An aspartate on one of the target's helices sits at the heart of this site, offering its carboxylate beside a patch of hydrophobic side chains. The target is a ribonuclease PIN domain-containing protein from the TACK group of archaea, and the binder is a nanobody.

Target sequence: MHNKRYRIIDTTALLMWHIPFDTDVINVTTDSVLKEIKKDELTKSIVDSYLEAKRIIVKKPKKEYIDRAYRLALETGDKIKMSDTDIEIVALALQLADEGSDVEVITDDYSIQNILQRMNINILSYFRKIKNIYNWVLVCEKCGKKYPNDYDKEYCEICGGRIIRKRKNL

Starting nanobody: EVQLVESGGGLVQPGGSLRLSCVGSGRTFKNISYGWYRQAPGQEPEFLARIYVSGKTEYADSVKGRFTISRDLAKSTVYLQMDYLKPEDTAVYYCNAENKASGLNAWGQGTQVTVSS

Backbone model:
Amino acid sequence: MHNKRYRIIDTTALLMWHIPFDTDVINVTTDSVLKEIKKDELTKSIVDSYLEAKRIIVKKPKKEYIDRAYRLALETGDKIKMSDTDIEIVALALQLADEGSDVEVITDDYSIQNILQRMNINILSYFRKIKNIYNWVLVCEKCGKKYPNDYDKEYCEICGGRIIRKRKNL
Amino acid sequence: EVQLVESGGGLVQPGGSLRLSCVGSGRTFKNISYGWYRQAPGQEPEFLARIYVSGKTEYADSVKGRFTISRDLAKSTVYLQMDYLKPEDTAVYYCNAENKASGLNAWGQGTQVTVSS
């Protein structure tokens, strides 16, 4: 199936009910987004009605695309700020784009925006859209030691300072 | 519309390496996959490699392990690194840009690669 247009809906977009309605666009989300929504009973019944009416469908990204999204997040330095749900959103966008579909993602999450804009995928945002694509590095806020983007500890091994994400200077 | 210009071809000895570049220009580069093809005289065009929107790559069996496709989206440039070149790699090499959603299917003019001792 080629030349379909998909709009990928993250948790925030569902909670805020700012989903554009177009007859030529398929609104799609993931199981992980639905699990987050089901923790909020106010939102759950509304989302269930949209699923029953087929206004939103659910797709599960293939593992190869989950792995690719994870690696992209590491490369950009965004992984530390991204949940598994965020990774699934990116993975689904990459998969649908590779399959030849027209894809846009509704999100205010800067990490999702940063990765997808780097990959030239369309983003809709409700409040904020990044204006620049950034590469990030991990640094200790106290001593300034730089760490690789796959460093998974919260604190510096040298001085115990907090590890923060800082824009890579060129 | 996307315009493609290949470069980096030339004469190289067997066992050598070349890096081809394909620079794209035009209005938009969203949702574009890039491919490399080649055609020797009297032969049908042959698919070599493709890099998809996600960065996923695909290679023909004939070049897998010797050729590497890569890209720099900021420079609108796609590369083909060719290692361990053989005389049978002699051909004109073409860059392709495709966007299935818009129907885009653009080709460059080609660059000659000659592998000869």

All structures and effects on binding described here are computed, and none is measured in a laboratory. Numbering is sequential along each chain, without an antibody scheme.

That aspartate is target Asp98. At the start, the nanobody's CDR2 loop meets it with packing from Tyr52 and hydrogen bonds from Val53 and Ser54, while CDR1 and CDR3 reach nearby target loops. Every substitution is made in the nanobody, on the best design so far, which we call the template.

## Positions 56 and 101

Is predicted binding lower or higher with histidine in place of Lys56 and methionine in place of Ala101? Much lower. In the template, Lys56 forms a salt bridge with target Glu64, and Ala101 rests against target Ser101 and Asp102. The variant has no reliable modelled position on the target. Lost charge or added bulk could be responsible, and neither substitution is kept.

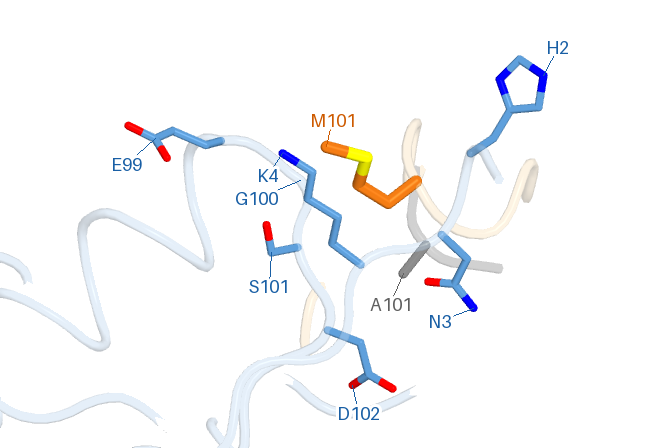
Methionine in place of Ala101 near target Gly100, Ser101 and Asp102, with the old side chain gray, the new one orange and target residues blue. Dashes in these pictures mark polar contacts in a single prediction; the text goes by what most predictions agree on, which may be fewer bonds.

## Positions 53 and 54

Does a variant with proline in place of Val53 and tyrosine in place of Ser54 bind more tightly than the template? No, predicted binding is far weaker. Both original residues hydrogen-bond to target Asp98 through their backbones, and Ser54 also uses its hydroxyl. Proline lacks a backbone NH and tyrosine is much larger than serine, so either might disrupt this arrangement, though no dependable complex emerges to show it.

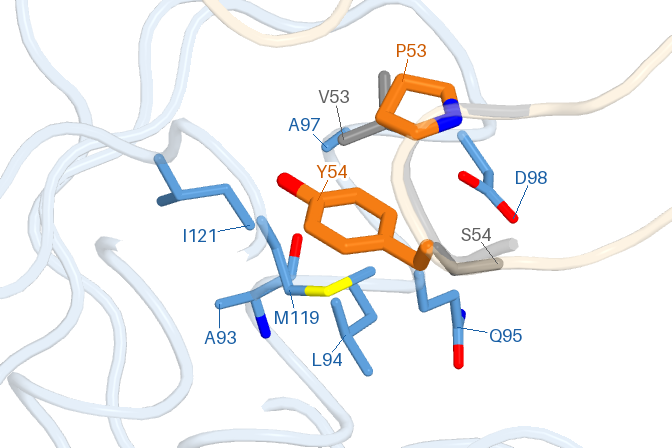
Proline in place of Val53 and tyrosine in place of Ser54, overlaid on the template's pose near target Leu94, Ala97 and Asp98.

## Positions 30, 58 and 100

Are arginine in place of Lys30, aspartate in place of Glu58 and glutamate in place of Lys100 likely to strengthen binding? No, they are predicted to weaken it greatly. Lys30 lies against target Asn120 and hydrogen-bonds to Asn122, whereas the nanobody's Glu58 and Lys100 make little or no contact. The variant cannot be placed with confidence, and the old contacts do not single out a cause.

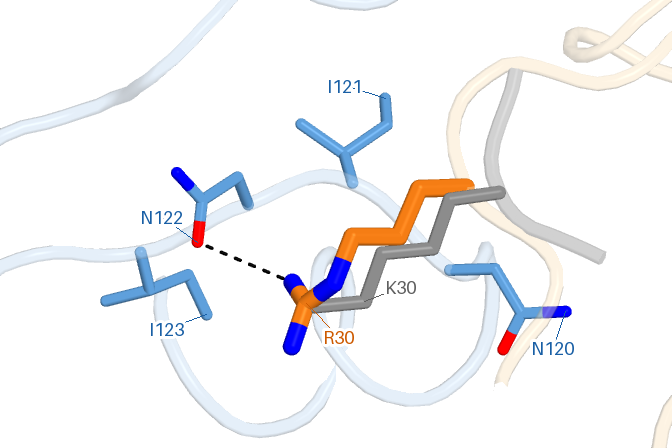
Arginine in place of Lys30 beside target Asn120, Ile121 and Asn122.

## Positions 54 and 56

Is a variant with aspartate in place of Ser54 and arginine in place of Lys56 going to bind worse? Yes, far worse in the prediction. Arginine preserves the charge that pairs with target Glu64, but aspartate puts a carboxylate where serine's hydroxyl meets target Asp98. Repulsion is a reasonable inference, although the substitutions come together and yield no settled structure.

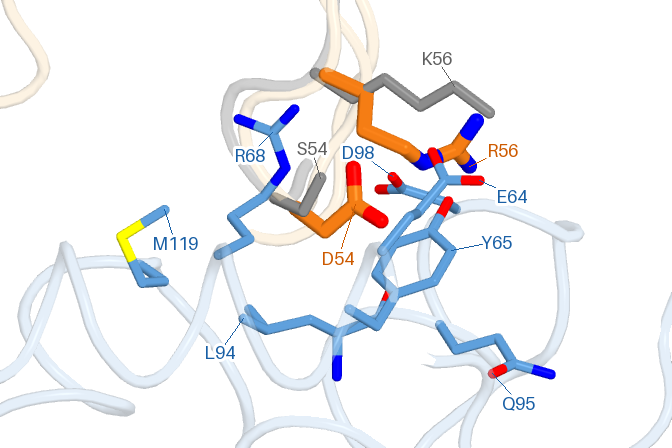
Aspartate in place of Ser54 and arginine in place of Lys56, overlaid on the template's pose near target Glu64 and Asp98.

## Positions 33 and 99

Any binding penalty from isoleucine in place of Ser33 and histidine in place of Asn99? None; the prediction is a bonus. Neither old residue touches the target consistently. Now Ile33 grazes target Ala97 and Asp98, His99 packs against target Asp102, and Lys56 gains a hydrogen bond to target Tyr65. The larger side chains may fill gaps at the interface, and both enter the template with shared credit.

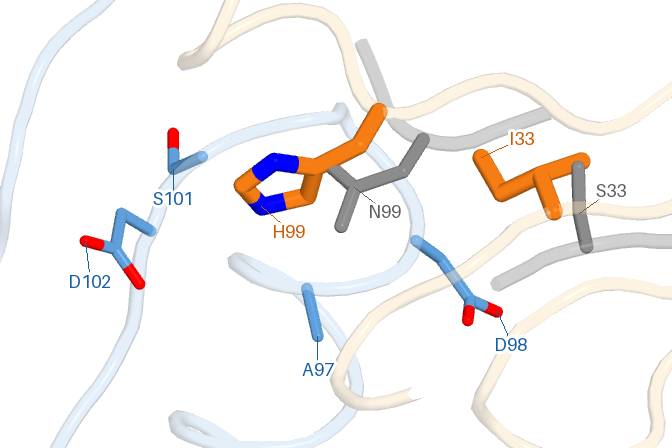
Isoleucine in place of Ser33 and histidine in place of Asn99, with target Ala97, Asp98 and Asp102.

## Positions 53 and 101

Is modelled binding lower or higher with tyrosine in place of Val53 and serine in place of Ala101? Far lower. Val53 nestles against target Ala97 and Ile121, where an aromatic ring may not fit. Ala101 shares a backbone hydrogen bond with target Gly100 and touches Ser101 and Asp102, so an added hydroxyl could matter too. The variant's placement is too uncertain to decide.

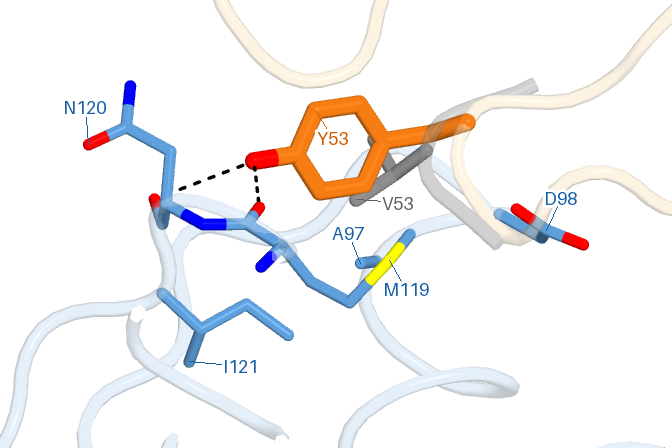
Tyrosine in place of Val53 near target Ala97, Asp98 and Ile121.

## Positions 30, 52 and 53

Does the nanobody bind more tightly with proline in place of Lys30, lysine in place of Tyr52 and isoleucine in place of Val53? No, computed binding is much weaker. In the template, Lys30 touches target Asn120, while Tyr52 and Val53 both engage target Asp98. A constrained backbone, a lost ring or a slightly larger side chain might each disturb the fit, and no trustworthy new contacts are available.

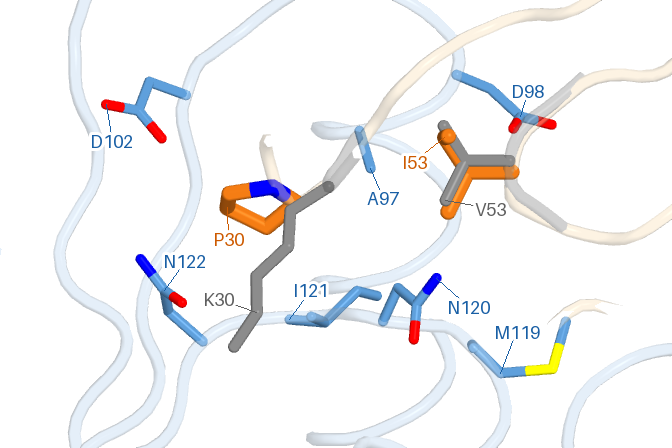
Proline in place of Lys30 and isoleucine in place of Val53, with target Ala97, Asp98, Asn120 and Ile121.

## Positions 33 and 54

Are aspartate in place of Ile33 and aspartate in place of Ser54 likely to strengthen binding? No, a large loss is predicted. Ile33 skims target Asp98 and Ser54 hydrogen-bonds to it, so both substitutions would bring negative charge toward an acid. As with the earlier Asp54 variant, no convincing complex forms, which fits repulsion without proving it.

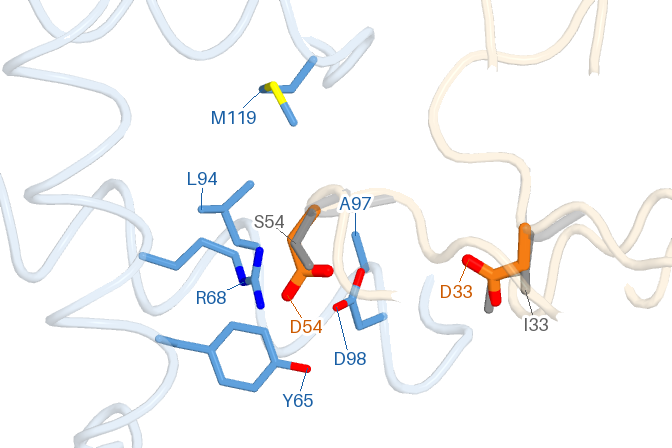
Aspartate in place of both Ile33 and Ser54, overlaid on the template's pose near target Leu94, Ala97 and Asp98.

## Positions 52, 53 and 99

Is binding going to be worse with histidine in place of Tyr52, asparagine in place of Val53 and asparagine in place of His99? Yes, it is expected to be far worse. Tyr52 leans on target Asp98, Val53 on target Ala97 and Ile121, and His99 on target Asp102. A polar amide seems a poor match for valine's hydrophobic neighbors, but the variant's geometry remains unresolved.

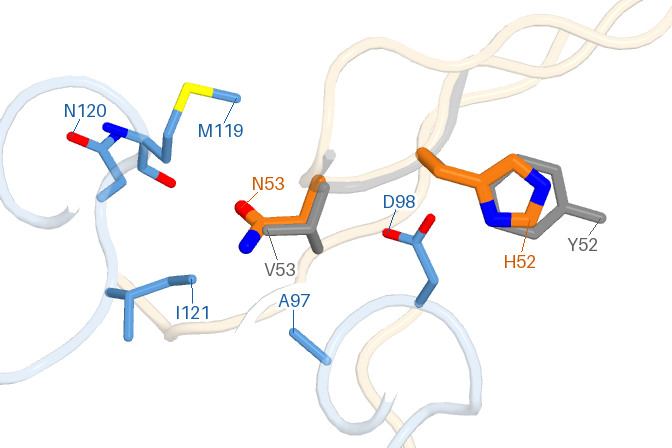
Histidine in place of Tyr52 and asparagine in place of Val53, overlaid on the template's pose near target Ala97, Asp98 and Ile121.

## Positions 31 and 101

Any penalty from valine in place of Asn31 and proline in place of Ala101? Yes, predicted binding falls. Asn31 brushes a broad stretch of the target, whereas Val31 settles on target Ala97. Pro101 still packs against the target's loop but loses alanine's backbone hydrogen bond to Gly100, plausibly because proline has no NH to donate. The bond from Lys56 to target Tyr65 also disappears, and the template stands.

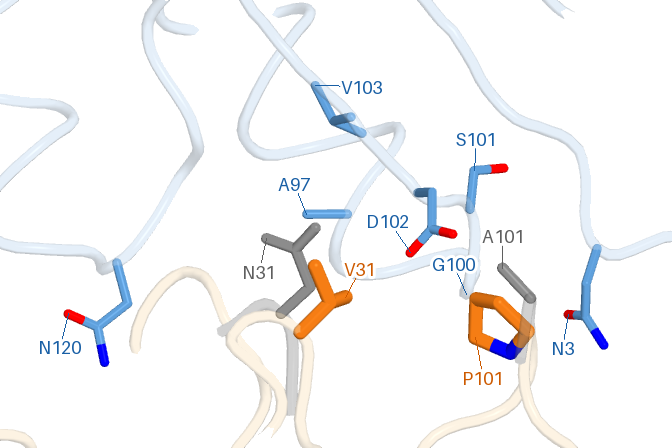
Valine in place of Asn31 and proline in place of Ala101, with target Ala97, Gly100, Ser101 and Asp102.

## Positions 55, 56 and 58

Is predicted binding lower or higher with glutamate in place of Gly55, phenylalanine in place of Lys56 and aspartate in place of Glu58? Higher. Where glycine hardly reaches, Glu55 forms a salt bridge with target Arg68 and packs against Met119. Phe56 gives up lysine's salt bridge and hydrogen bond to lie across target Glu64, Tyr65 and Arg68. Position 58 makes no lasting contact either way, so the gain probably comes from the other two. All three join the template.

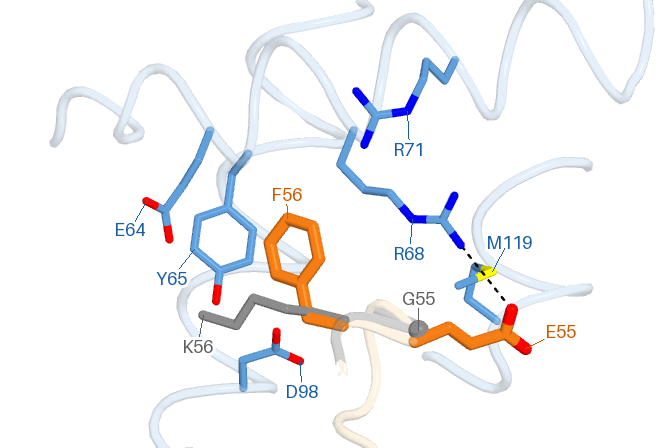
Glutamate in place of Gly55 and phenylalanine in place of Lys56, with target Glu64, Tyr65, Arg68 and Met119.

## Positions 30 and 56

Does a variant with serine in place of Lys30 and tyrosine in place of Phe56 bind more tightly? No, modelled binding is far weaker. Ser30 trades packing against target Asn120 and Asn122 for a hydrogen bond to the latter. Tyr56 stays against target Tyr65 and Arg68 and bonds to the backbone of Glu64, while the nanobody's Asn31 gains a bond to target Asp102. These contacts do not explain so large a loss; extra hydrogen bonds guarantee nothing.

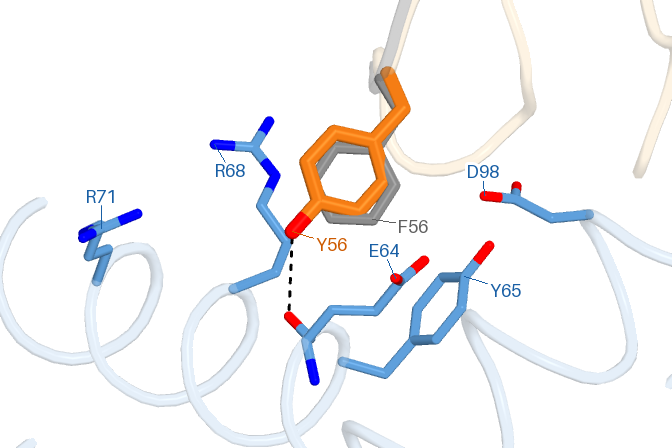
Tyrosine in place of Phe56 beside target Glu64, Tyr65 and Arg68.

## Positions 30, 56 and 100

Are tyrosine in place of Lys30, valine in place of Phe56 and arginine in place of Lys100 likely to strengthen binding? No, they are predicted to weaken it. Tyr30 adds target Ile121 to lysine's contacts, and the neighboring backbone gains hydrogen bonds to target Asn120. However, Val56 reaches only target Arg68, Arg100 loses target Asn3, and Ile33 and Ala101 lose packing against target Asp98 and Ser101, respectively. The losses apparently outweigh the gains.

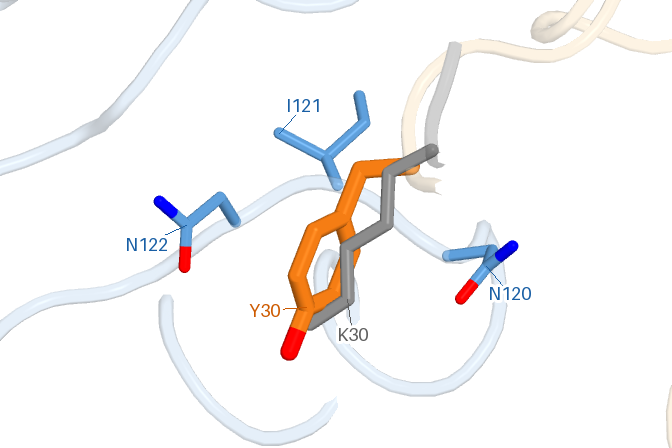
Tyrosine in place of Lys30 beside target Asn120, Ile121 and Asn122.

## Positions 31, 54 and 100

Is a variant with tryptophan in place of Asn31, leucine in place of Ser54 and valine in place of Lys100 going to bind worse? Yes, by a wide predicted margin. In this template, Asn31 touches target Ala97, Lys100 touches target Asn3 and Gly100, and Ser54 hydrogen-bonds to target Arg68 and Asp98. Crowding or the loss of serine's hydroxyl could explain why the variant finds no clear position.

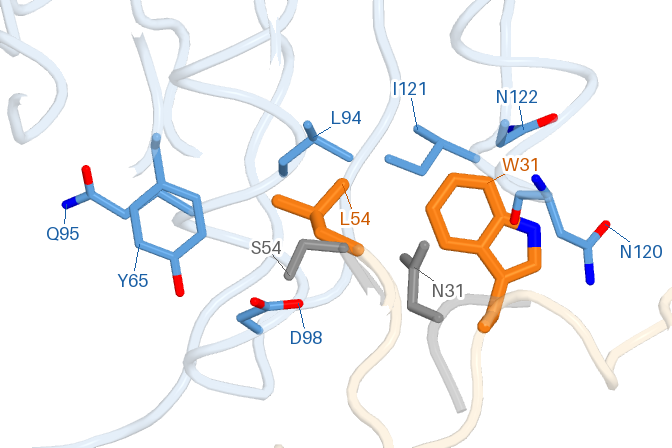
Tryptophan in place of Asn31 and leucine in place of Ser54, overlaid on the template's pose near target Leu94, Asp98 and Asn120.

## Positions 55, 99 and 100

Any binding penalty from tyrosine in place of Glu55 and asparagine in place of both His99 and Lys100? Yes, a heavy one is predicted. Tyr55 retains target Met119 but forfeits the salt bridge to Arg68. Asn99 lets go of target Asp102, and Asn100 of target Asn3. Lys30 and Asn31 gain hydrogen bonds as Asn31 leaves target Ala97, but that seems insufficient compensation.

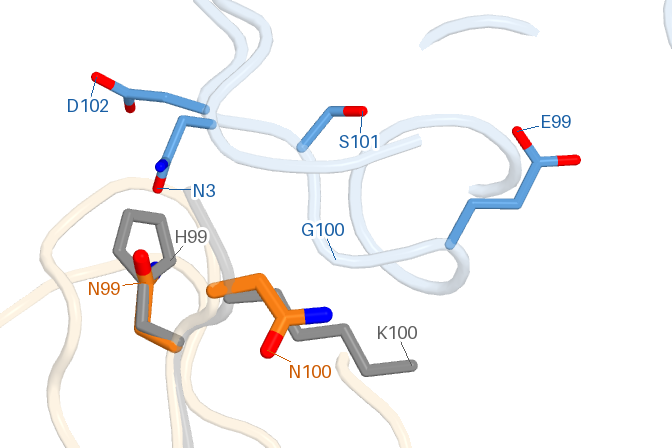
Asparagine in place of both His99 and Lys100, with target Asn3, Gly100 and Asp102.

## Positions 31 and 102

Is computed binding lower or higher with glycine in place of Asn31 and tryptophan in place of Ser102? Higher. Gly31 exchanges packing against target Ala97 for a backbone-to-backbone hydrogen bond with target Asn120, perhaps helped by glycine's flexibility. Where serine has no stable contact, Trp102 both packs against target Asp102 and hydrogen-bonds to it, as an indole ring with its NH can. Their contributions cannot be separated, and both are kept.

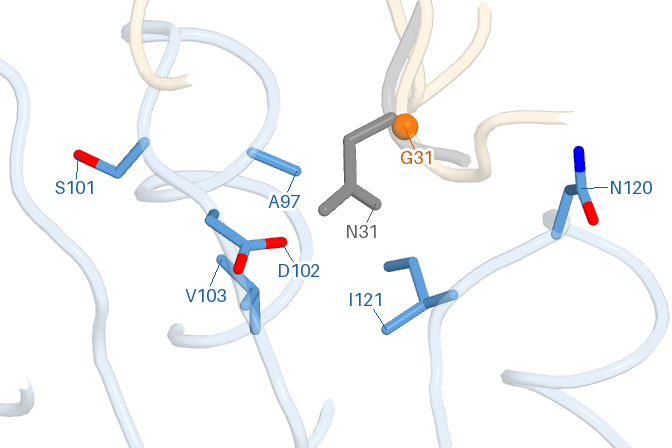
Glycine in place of Asn31 near target Ala97, Asn120 and Ile121.

## What the target asks for

That variant is the best overall, with a confidently modelled interface and far better predicted binding than the start. It carries the new residues Gly31, Ile33, Glu55, Phe56, Asp58, His99 and Trp102.

Final nanobody: EVQLVESGGGLVQPGGSLRLSCVGSGRTFKGIIYGWYRQAPGQEPEFLARIYVSEFTDYADSVKGRFTISRDLAKSTVYLQMDYLKPEDTAVYYCNAEHKAWGLNAWGQGTQVTVSS

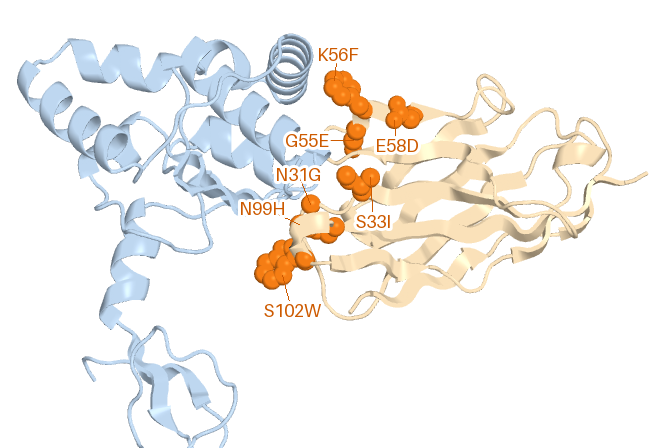
The final complex, with the target pale blue, the nanobody pale orange and side chains that differ from the start as orange spheres.

So what do the predictions favor? Every variant combines substitutions, so each preference is an inference. At the center, they favor the original CDR2 residues around target Asp98: aromatic Tyr52, compact hydrophobic Val53 and small, hydroxyl-bearing Ser54. Beside these, they favor an acid at nanobody position 55 facing target Arg68, and phenylalanine at 56 lying along the same helix.

In CDR1, they favor Lys30 and Gly31 against target Asn120, with Ile33 reaching target Asp98. In CDR3, they favor the rings of His99 and Trp102 against target Asp102, a long Lys100 reaching target Asn3, and a small Ala101 whose backbone can bond to target Gly100.

The predictions argue against acids near target Asp98, bulk at nanobody positions 53 and 54, proline where the backbone hydrogen-bonds to the target, and giving up established packing merely to add polar contacts.